The nanobody covered a surface of helix, strand and loop residues on an HPr family phosphocarrier protein from Eubacteriales. This surface drew on both ends of the target chain and mixed hydrophobic side chains with polar and charged ones. All structures and outcomes described here were computed, and none was tested experimentally.

Target sequence: MIKVPVNFKRTEDAVEFVKIANEYPFQMDLASGSRIVDAKSLLGTIAISQAEGLSLRIYSNPSPSTEQLLNAMQNYL

Starting nanobody: QLQLVESGGGLVQAGGSMRLSCAASRNIDLYFMGWHRQAPGKQRELVAKIILRLPFYADSVKGRFTISRDNTKNTVYLQMNSLKVEDTAVYYCAARDMYTDDEYWGQGTQVTVSS

Predicted starting complex, target first:
């Protein structure tokens, strides 16, 4: 499980983030402390989007596909 | 556990170039690497980071600075071009374990840009 710090400047960033997340087959969560939501859930992502210490959890090892995902999400890293 | 040692800092005139190095005490393949800086009286700020092979830059340094890593030498670099007086700061190398989220920091190297 890879952990990548993420940050949303605005709540509407969640829309594009979730769209990108749904283009990849990885299981992914967003976490802040004990709060965990499905990164592919728009409502869940909006709810956690402004939390401190927000982290994307990717249930995979580093691969070309995880690099593609992270490149697509670069505005939120 | 992971130790980071910065080098390459010093005095440079505005418009000049400088390259910082960060030597790691072990293999850095599984770490996200970055550079931060702290100017006198200011909070420490991110300058650049490299996630896997993807570089990211603060707006203030885009187009002037380049981060790179050489995993065979366990070393990260920051090439700084077109230096400005505003770039004067202590520069810190940082590493984040991509699995544990643990952070490690160097002791910093001073960069002074004179007009």
């Amino acid at each position: 499980m890879i952990k990548v710090p993420v940050n949303f400047k605005r709540t509407e960033d969640a829309v594009e983030f979730v769209k990108i997340a749904n283009e990849y087959p990885f299981q992914m969560d967003l976490a802040s402390g004990s709060r965990i939501v499905d990164a592919k859930s728009l409502l869940g992502t909006i709810a956690i989007s402004q939390a401190e210490g927000l982290s994307l959890r990717i249930y995979s090892n580093p691969s070309p596909s995880t690099e593609q995902l992270l490149n697509a999400m670069q505005n939120y890293l | 556990q992971l130790q980071l040692v910065e080098s390459g800092g010093g005095l440079v005139q505005a418009g000049g170039s400088m390259r910082l190095s960060c030597a790691a005490s072990r293999n850095i393949d599984l770490y996200f690497m970055g550079w931060h800086r702290q100017a006198p009286g200011k909070q420490r700020e991110l300058v650049a980071k490299i996630i896997l092979r993807l570089p990211f830059y603060a707006d203030s340094v885009k187009g002037r600075f380049t981060i790179s890593r050489d995993n065979t030498k366990n070393t990260v670099y920051l090439q700084m071009n077109s230096l400005k007086v505003e770039d004067t700061a202590v520069y810190y190398c940082a590493a984040r374990d991509m699995y544990t989220d643990d952070e490690y920091w160097g002791q910093g190297t001073q960069v002074t840009v004179s007009s």

Residues were numbered sequentially along each chain, without an antibody scheme. Each mutant was made from the best nanobody so far, the incumbent, and compared with it. Only mutants that ranked higher passed their mutations on.

The first mutant combined L52I in CDR2, where leucine lay against target E67 and L70, with R96M in CDR3, where arginine rested on target P5. These mutations were predicted to yield a far looser binder. No reliable pose emerged, so the loss could not be traced to either.

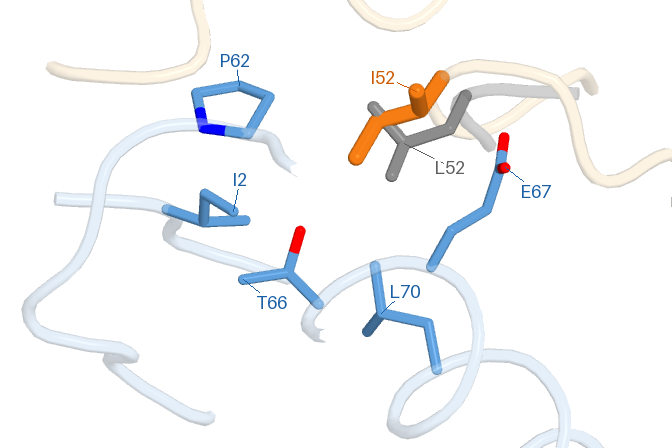
L52I near target I2, P62, T66, E67 and L70, with the old side chain gray, the new one orange and target residues blue. Each close-up shows one of several predicted models, with close polar atoms joined by dashes; the text counts only contacts that most of the models share.

D101E lengthened a CDR3 aspartate that only grazed target K3. With this mutation, the nanobody was predicted to rank far above the start, and it became the incumbent. The glutamate lay along target K3 and hydrogen-bonded to target S55, while binder Y99 gained packing against target I2 and a backbone hydrogen bond to K3. The extra methylene probably let the same charge reach a partner beyond the range of aspartate.

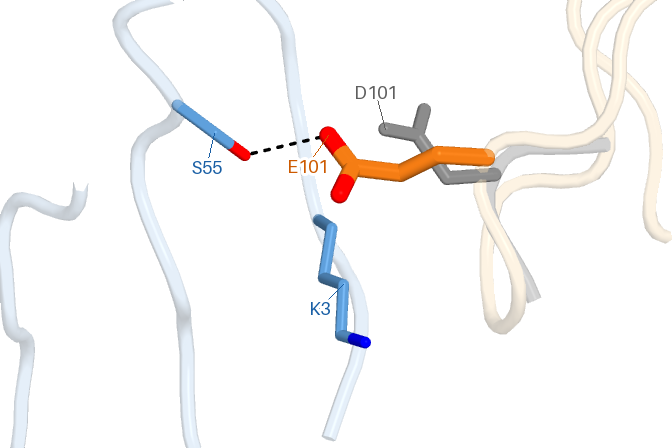
D101E beside target K3 and S55.

In CDR2, R53S replaced an arginine salt-bridged to target E67, and F56I a ring lying on target Q74 and L77. Modelled in complex, this mutant appeared a stronger binder, and both mutations were carried forward. The serine hydrogen-bonded to E67, the isoleucine kept L77, and binder L54 exchanged target L70 for Q74. Smaller side chains may have fitted this surface better, although their contributions were not separated.

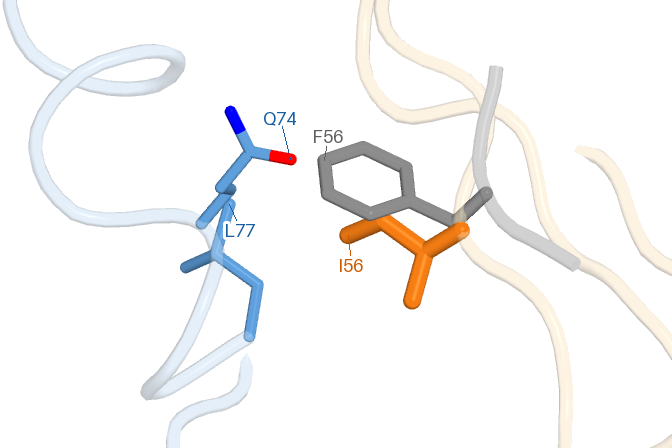
F56I beside target Q74 and L77.

I56D put a carboxylate in place of the isoleucine touching target L77. The complex was expected to form far less readily. The aspartate merely brushed target Q74, and a new hydrogen bond from binder K49 to the L77 backbone did not compensate. The target leucine apparently needed a nonpolar partner here.

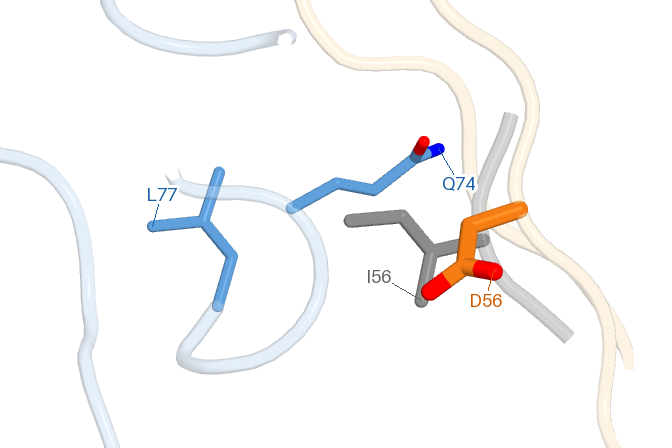
I56D beside target Q74 and L77.

M98L and Y99D altered neighbours that both made backbone hydrogen bonds to target K3. The methionine also touched target I2 and P62, while the tyrosine covered target M1 and I2 and hydrogen-bonded to N61. With both mutations, predicted affinity fell sharply. The backbone bonds survived and the leucine still met I2, so the loss of the other contacts was a plausible cause.

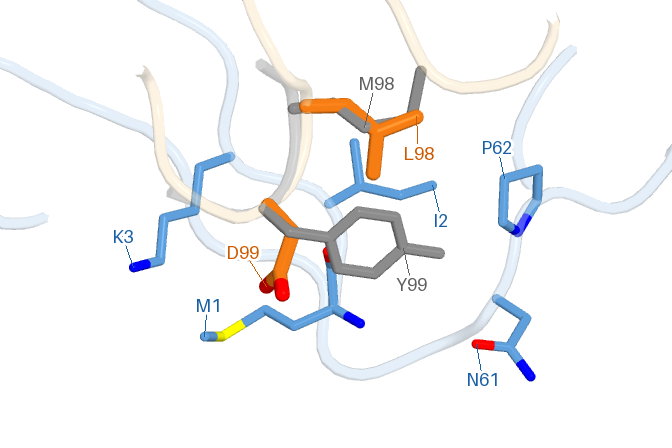
M98L and Y99D near target M1, I2, K3, N61 and P62.

Y99N changed only the tyrosine, whose side chain reached target M1, I2 and N61. Applied to the incumbent, it yielded a looser binder in the prediction. Asparagine kept just the backbone bond to target K3, and binder L52 lost target E67 and L70, suggesting that the disturbance extended to CDR2.

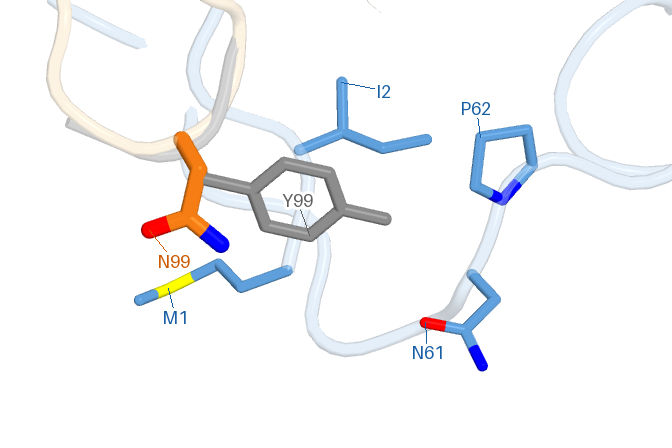
Y99N near target M1, I2, N61 and P62.

Y99D replaced the same tyrosine alongside E101D, which shortened the glutamate touching target K3 and S55. With this pair, the nanobody was predicted to rank far below the incumbent. Both aspartates scarcely reached the target. The lost bond to S55 probably contributed, given the earlier effect of D101E alone.

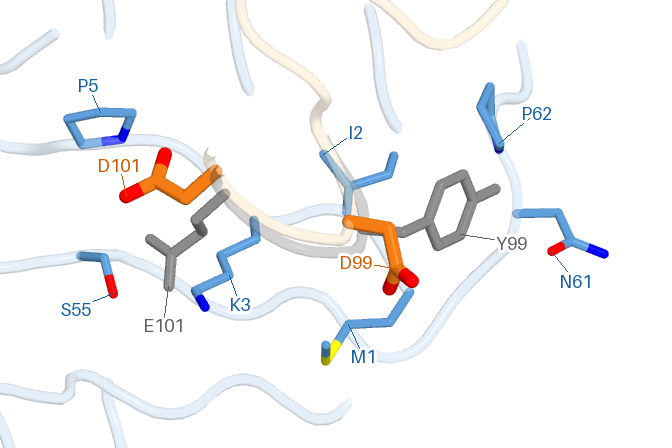
Y99D and E101D near target M1, I2, K3, S55 and N61.

I51D and I56N replaced two isoleucines that both leaned on target L77. The modelled mutant seemed a far weaker binder. It had no dependable pose from which to read contacts, although polar groups would be poor partners for a leucine side chain.

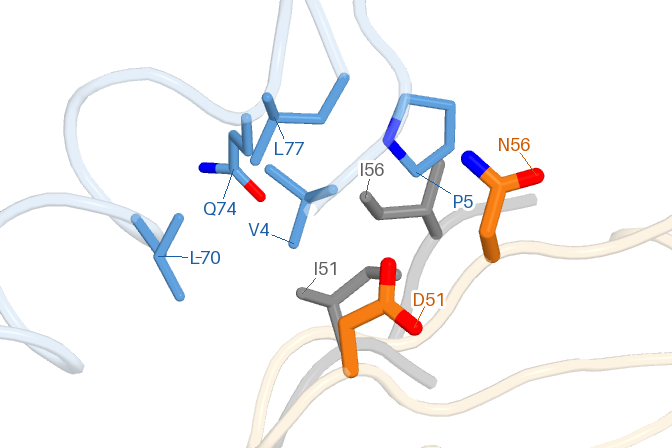
I51D and I56N near target V4, P5, L70, Q74 and L77.

Y99V substituted a small branched side chain for the ring spanning target M1, I2 and N61. The complex was predicted to form much less readily. Valine retained only the backbone bond to target K3, and in this background no new contact appeared that might have offset the loss.

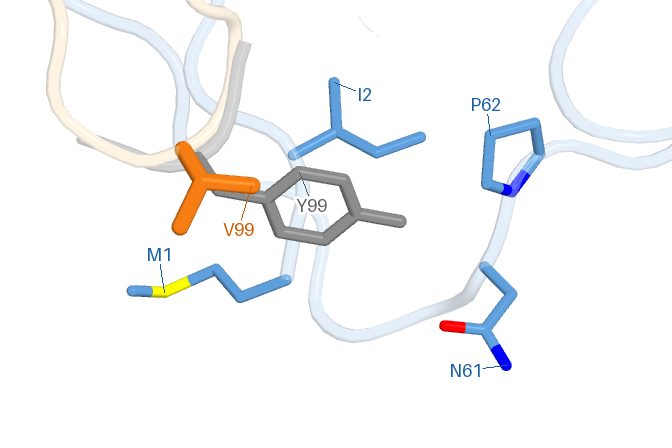
Y99V near target M1, I2, N61 and P62.

L52N changed a leucine that now contacted target P62, E67 and L70, while I56V trimmed the isoleucine on target L77. When the nanobody carried both, its computed affinity dropped steeply. The mutant could not be placed reliably on the target, so weakened hydrophobic packing remained a conjecture.

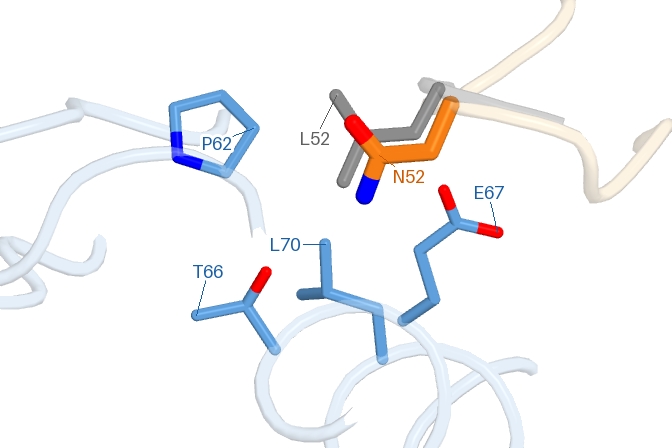
L52N, laid onto the earlier design's pose, near target P62, T66, E67 and L70.

F32W enlarged the CDR1 ring that sat against target V4 and P5. This mutation was predicted to give a looser binder. Tryptophan kept V4 and added a hydrogen bond to the backbone of target K3, but lost P5. The bulkier ring may have fitted too awkwardly for the new bond to compensate.

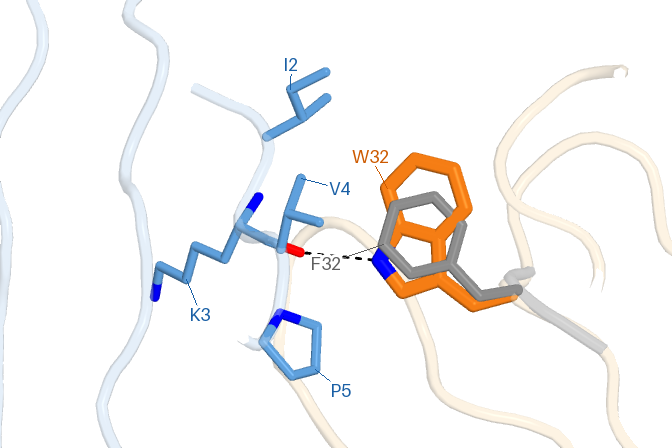
F32W beside target I2, K3, V4 and P5.

R96Q and Y99Q introduced glutamines where arginine had met target P5 and tyrosine had met target M1, I2, K3 and N61. With them, the binder likely ranked far below the incumbent, according to the prediction. Neither glutamine made more than glancing contact, which suggested that CDR3 had lost part of its hold.

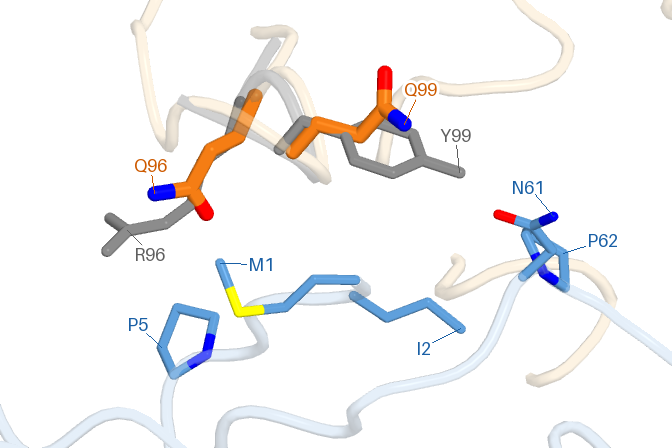
R96Q and Y99Q near target M1, I2, P5, N61 and P62.

I56F and E101D restored two starting residues, replacing the isoleucine on target L77 and the glutamate on target K3 and S55. Modelled with the target, the mutant appeared a much weaker binder. Phenylalanine regained target Q74, but the bond to S55 disappeared, as did the backbone bond from binder Y99 to K3. These losses mirrored gains from D101E and probably explained part of the decline.

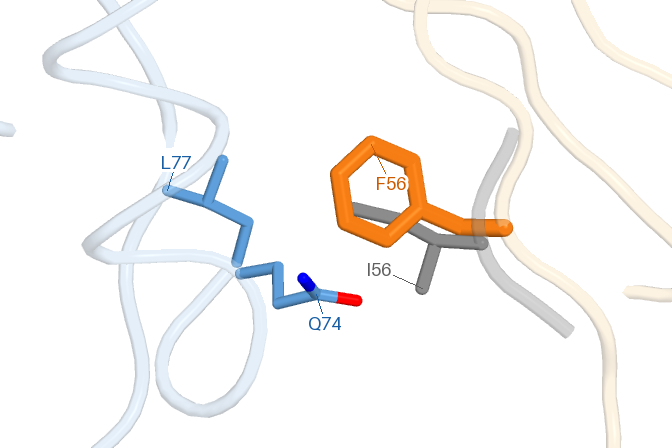
I56F beside target Q74 and L77.

S53M and E101M replaced side chains hydrogen-bonded to target E67 and S55, respectively. The resulting complex was expected to form far less readily. Binder M53 rested against target E67 and binder M101 against target K3 and P5, but both bonds were gone, along with CDR3 packing on target I2. Nonpolar contact seemed a poor substitute at one or both positions.

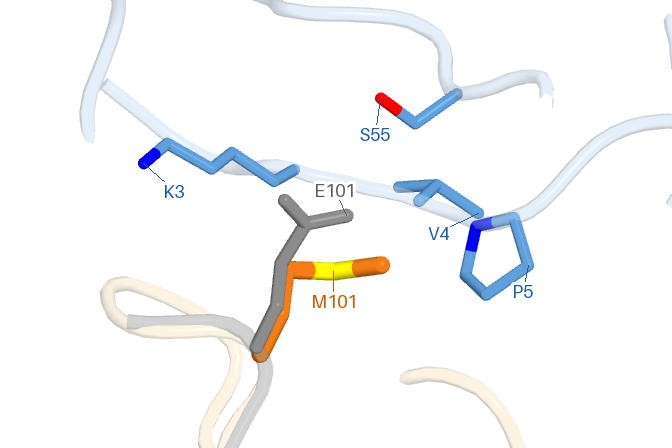
E101M near target K3, V4, P5 and S55.

R96W exchanged the arginine lying on target P5 for a large aromatic residue. With tryptophan there, predicted affinity fell. The ring still touched P5, so the contacts did not explain the result.

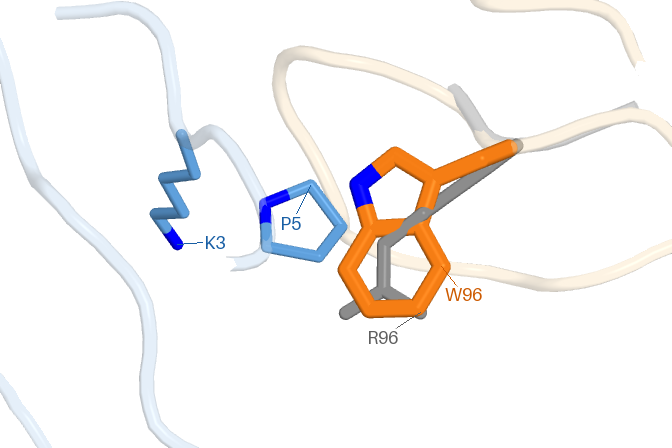
R96W beside target K3 and P5.

L54T shortened a leucine lying across target N71 and Q74, and Y99E replaced the tyrosine on target M1, I2, K3 and N61. Together they yielded a binder computed to be looser. Threonine kept only N71, and glutamate just skimmed M1 and K3. Reduced coverage at either site could have been responsible.

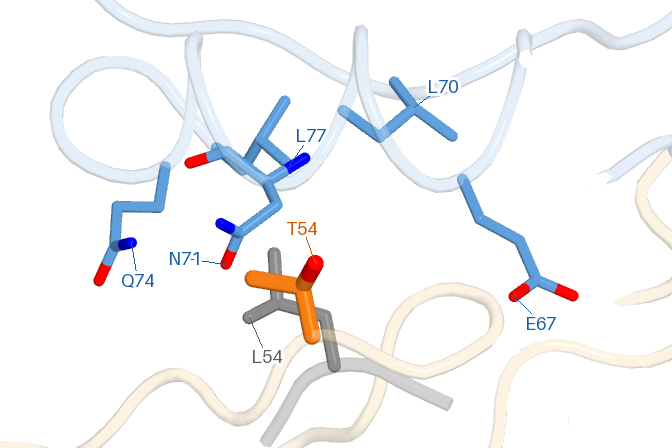
L54T near target E67, L70, N71, Q74 and L77.

R96F placed a phenyl ring where arginine had contacted target P5. With it, the nanobody was expected to rank below the incumbent. The P5 contact persisted and binder I51 gained target V4, leaving no evident structural cause. As tryptophan had fared similarly, the charge or flexibility of arginine may have mattered.

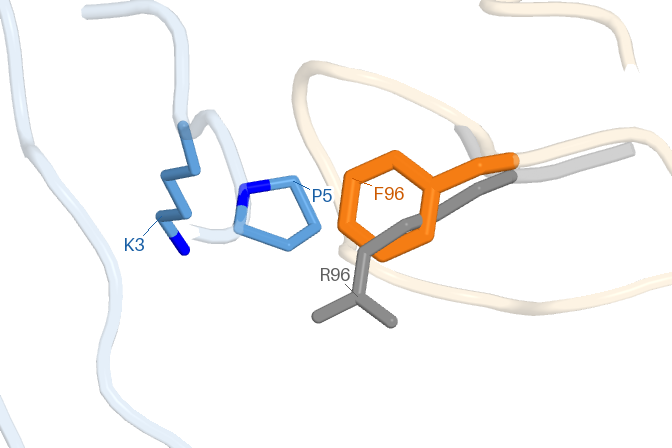
R96F beside target K3 and P5.

F32I and Y99V removed two aromatic rings, the first from target V4 and P5 and the second from target M1, I2 and N61. In the modelled complex this mutant appeared a stronger binder, and it became the incumbent. Isoleucine kept V4, and valine kept the backbone bond to target K3. Binder L30 and I51 gained target P62 and V4, respectively, and binder S53 added a backbone hydrogen bond to target E67. Y99V alone had ranked far below the same incumbent, so adding F32I reversed the outcome, perhaps by letting the loops settle differently. F32I was not examined by itself.

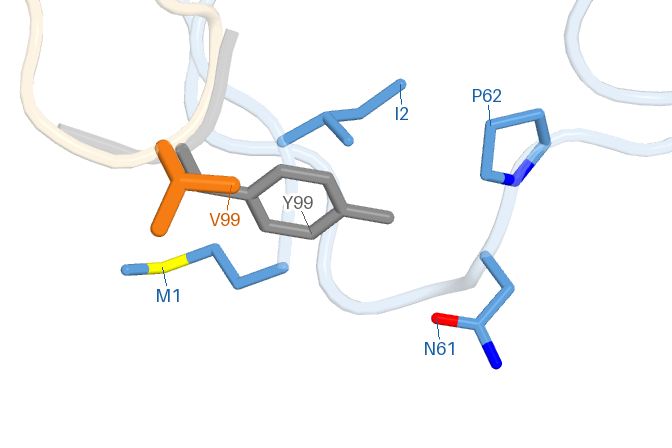
Y99V, from the mutant also carrying F32I, near target M1, I2, N61 and P62.

This nanobody, carrying F32I, R53S, F56I, Y99V and D101E, was the best overall. It ranked far above the start, and its interface was predicted with confidence.

Final sequence: QLQLVESGGGLVQAGGSMRLSCAASRNIDLYIMGWHRQAPGKQRELVAKIILSLPIYADSVKGRFTISRDNTKNTVYLQMNSLKVEDTAVYYCAARDMVTEDEYWGQGTQVTVSS

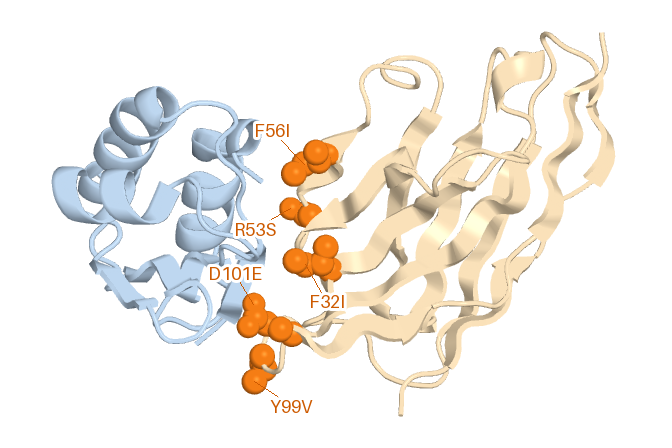
The whole final complex, with the target pale blue, the binder pale orange and side chains that differ from the start as orange spheres.

The predictions favored a binder with an aliphatic CDR2, placing I51 and I56 against target L77, L52 against target P62, E67 and L70, and L54 along target L70, N71 and Q74. Among these, binder S53 hydrogen-bonded to target E67, and the starting salt bridge appeared dispensable. In CDR3 they favored a glutamate at 101 long enough to reach target S55, an arginine at 96 over target P5, and backbone hydrogen bonds from 98 and 99 to target K3. Binder positions 32 and 99 were best chosen together: with phenylalanine at 32, every mutant lacking tyrosine at 99 ranked lower, yet isoleucine on target V4 with valine at 99 ranked highest. The predictions argued against polar replacements for the hydrophobic CDR2 residues, aromatic rings at 96, tryptophan at 32, and any residue at 101 that gave up the bond to target S55.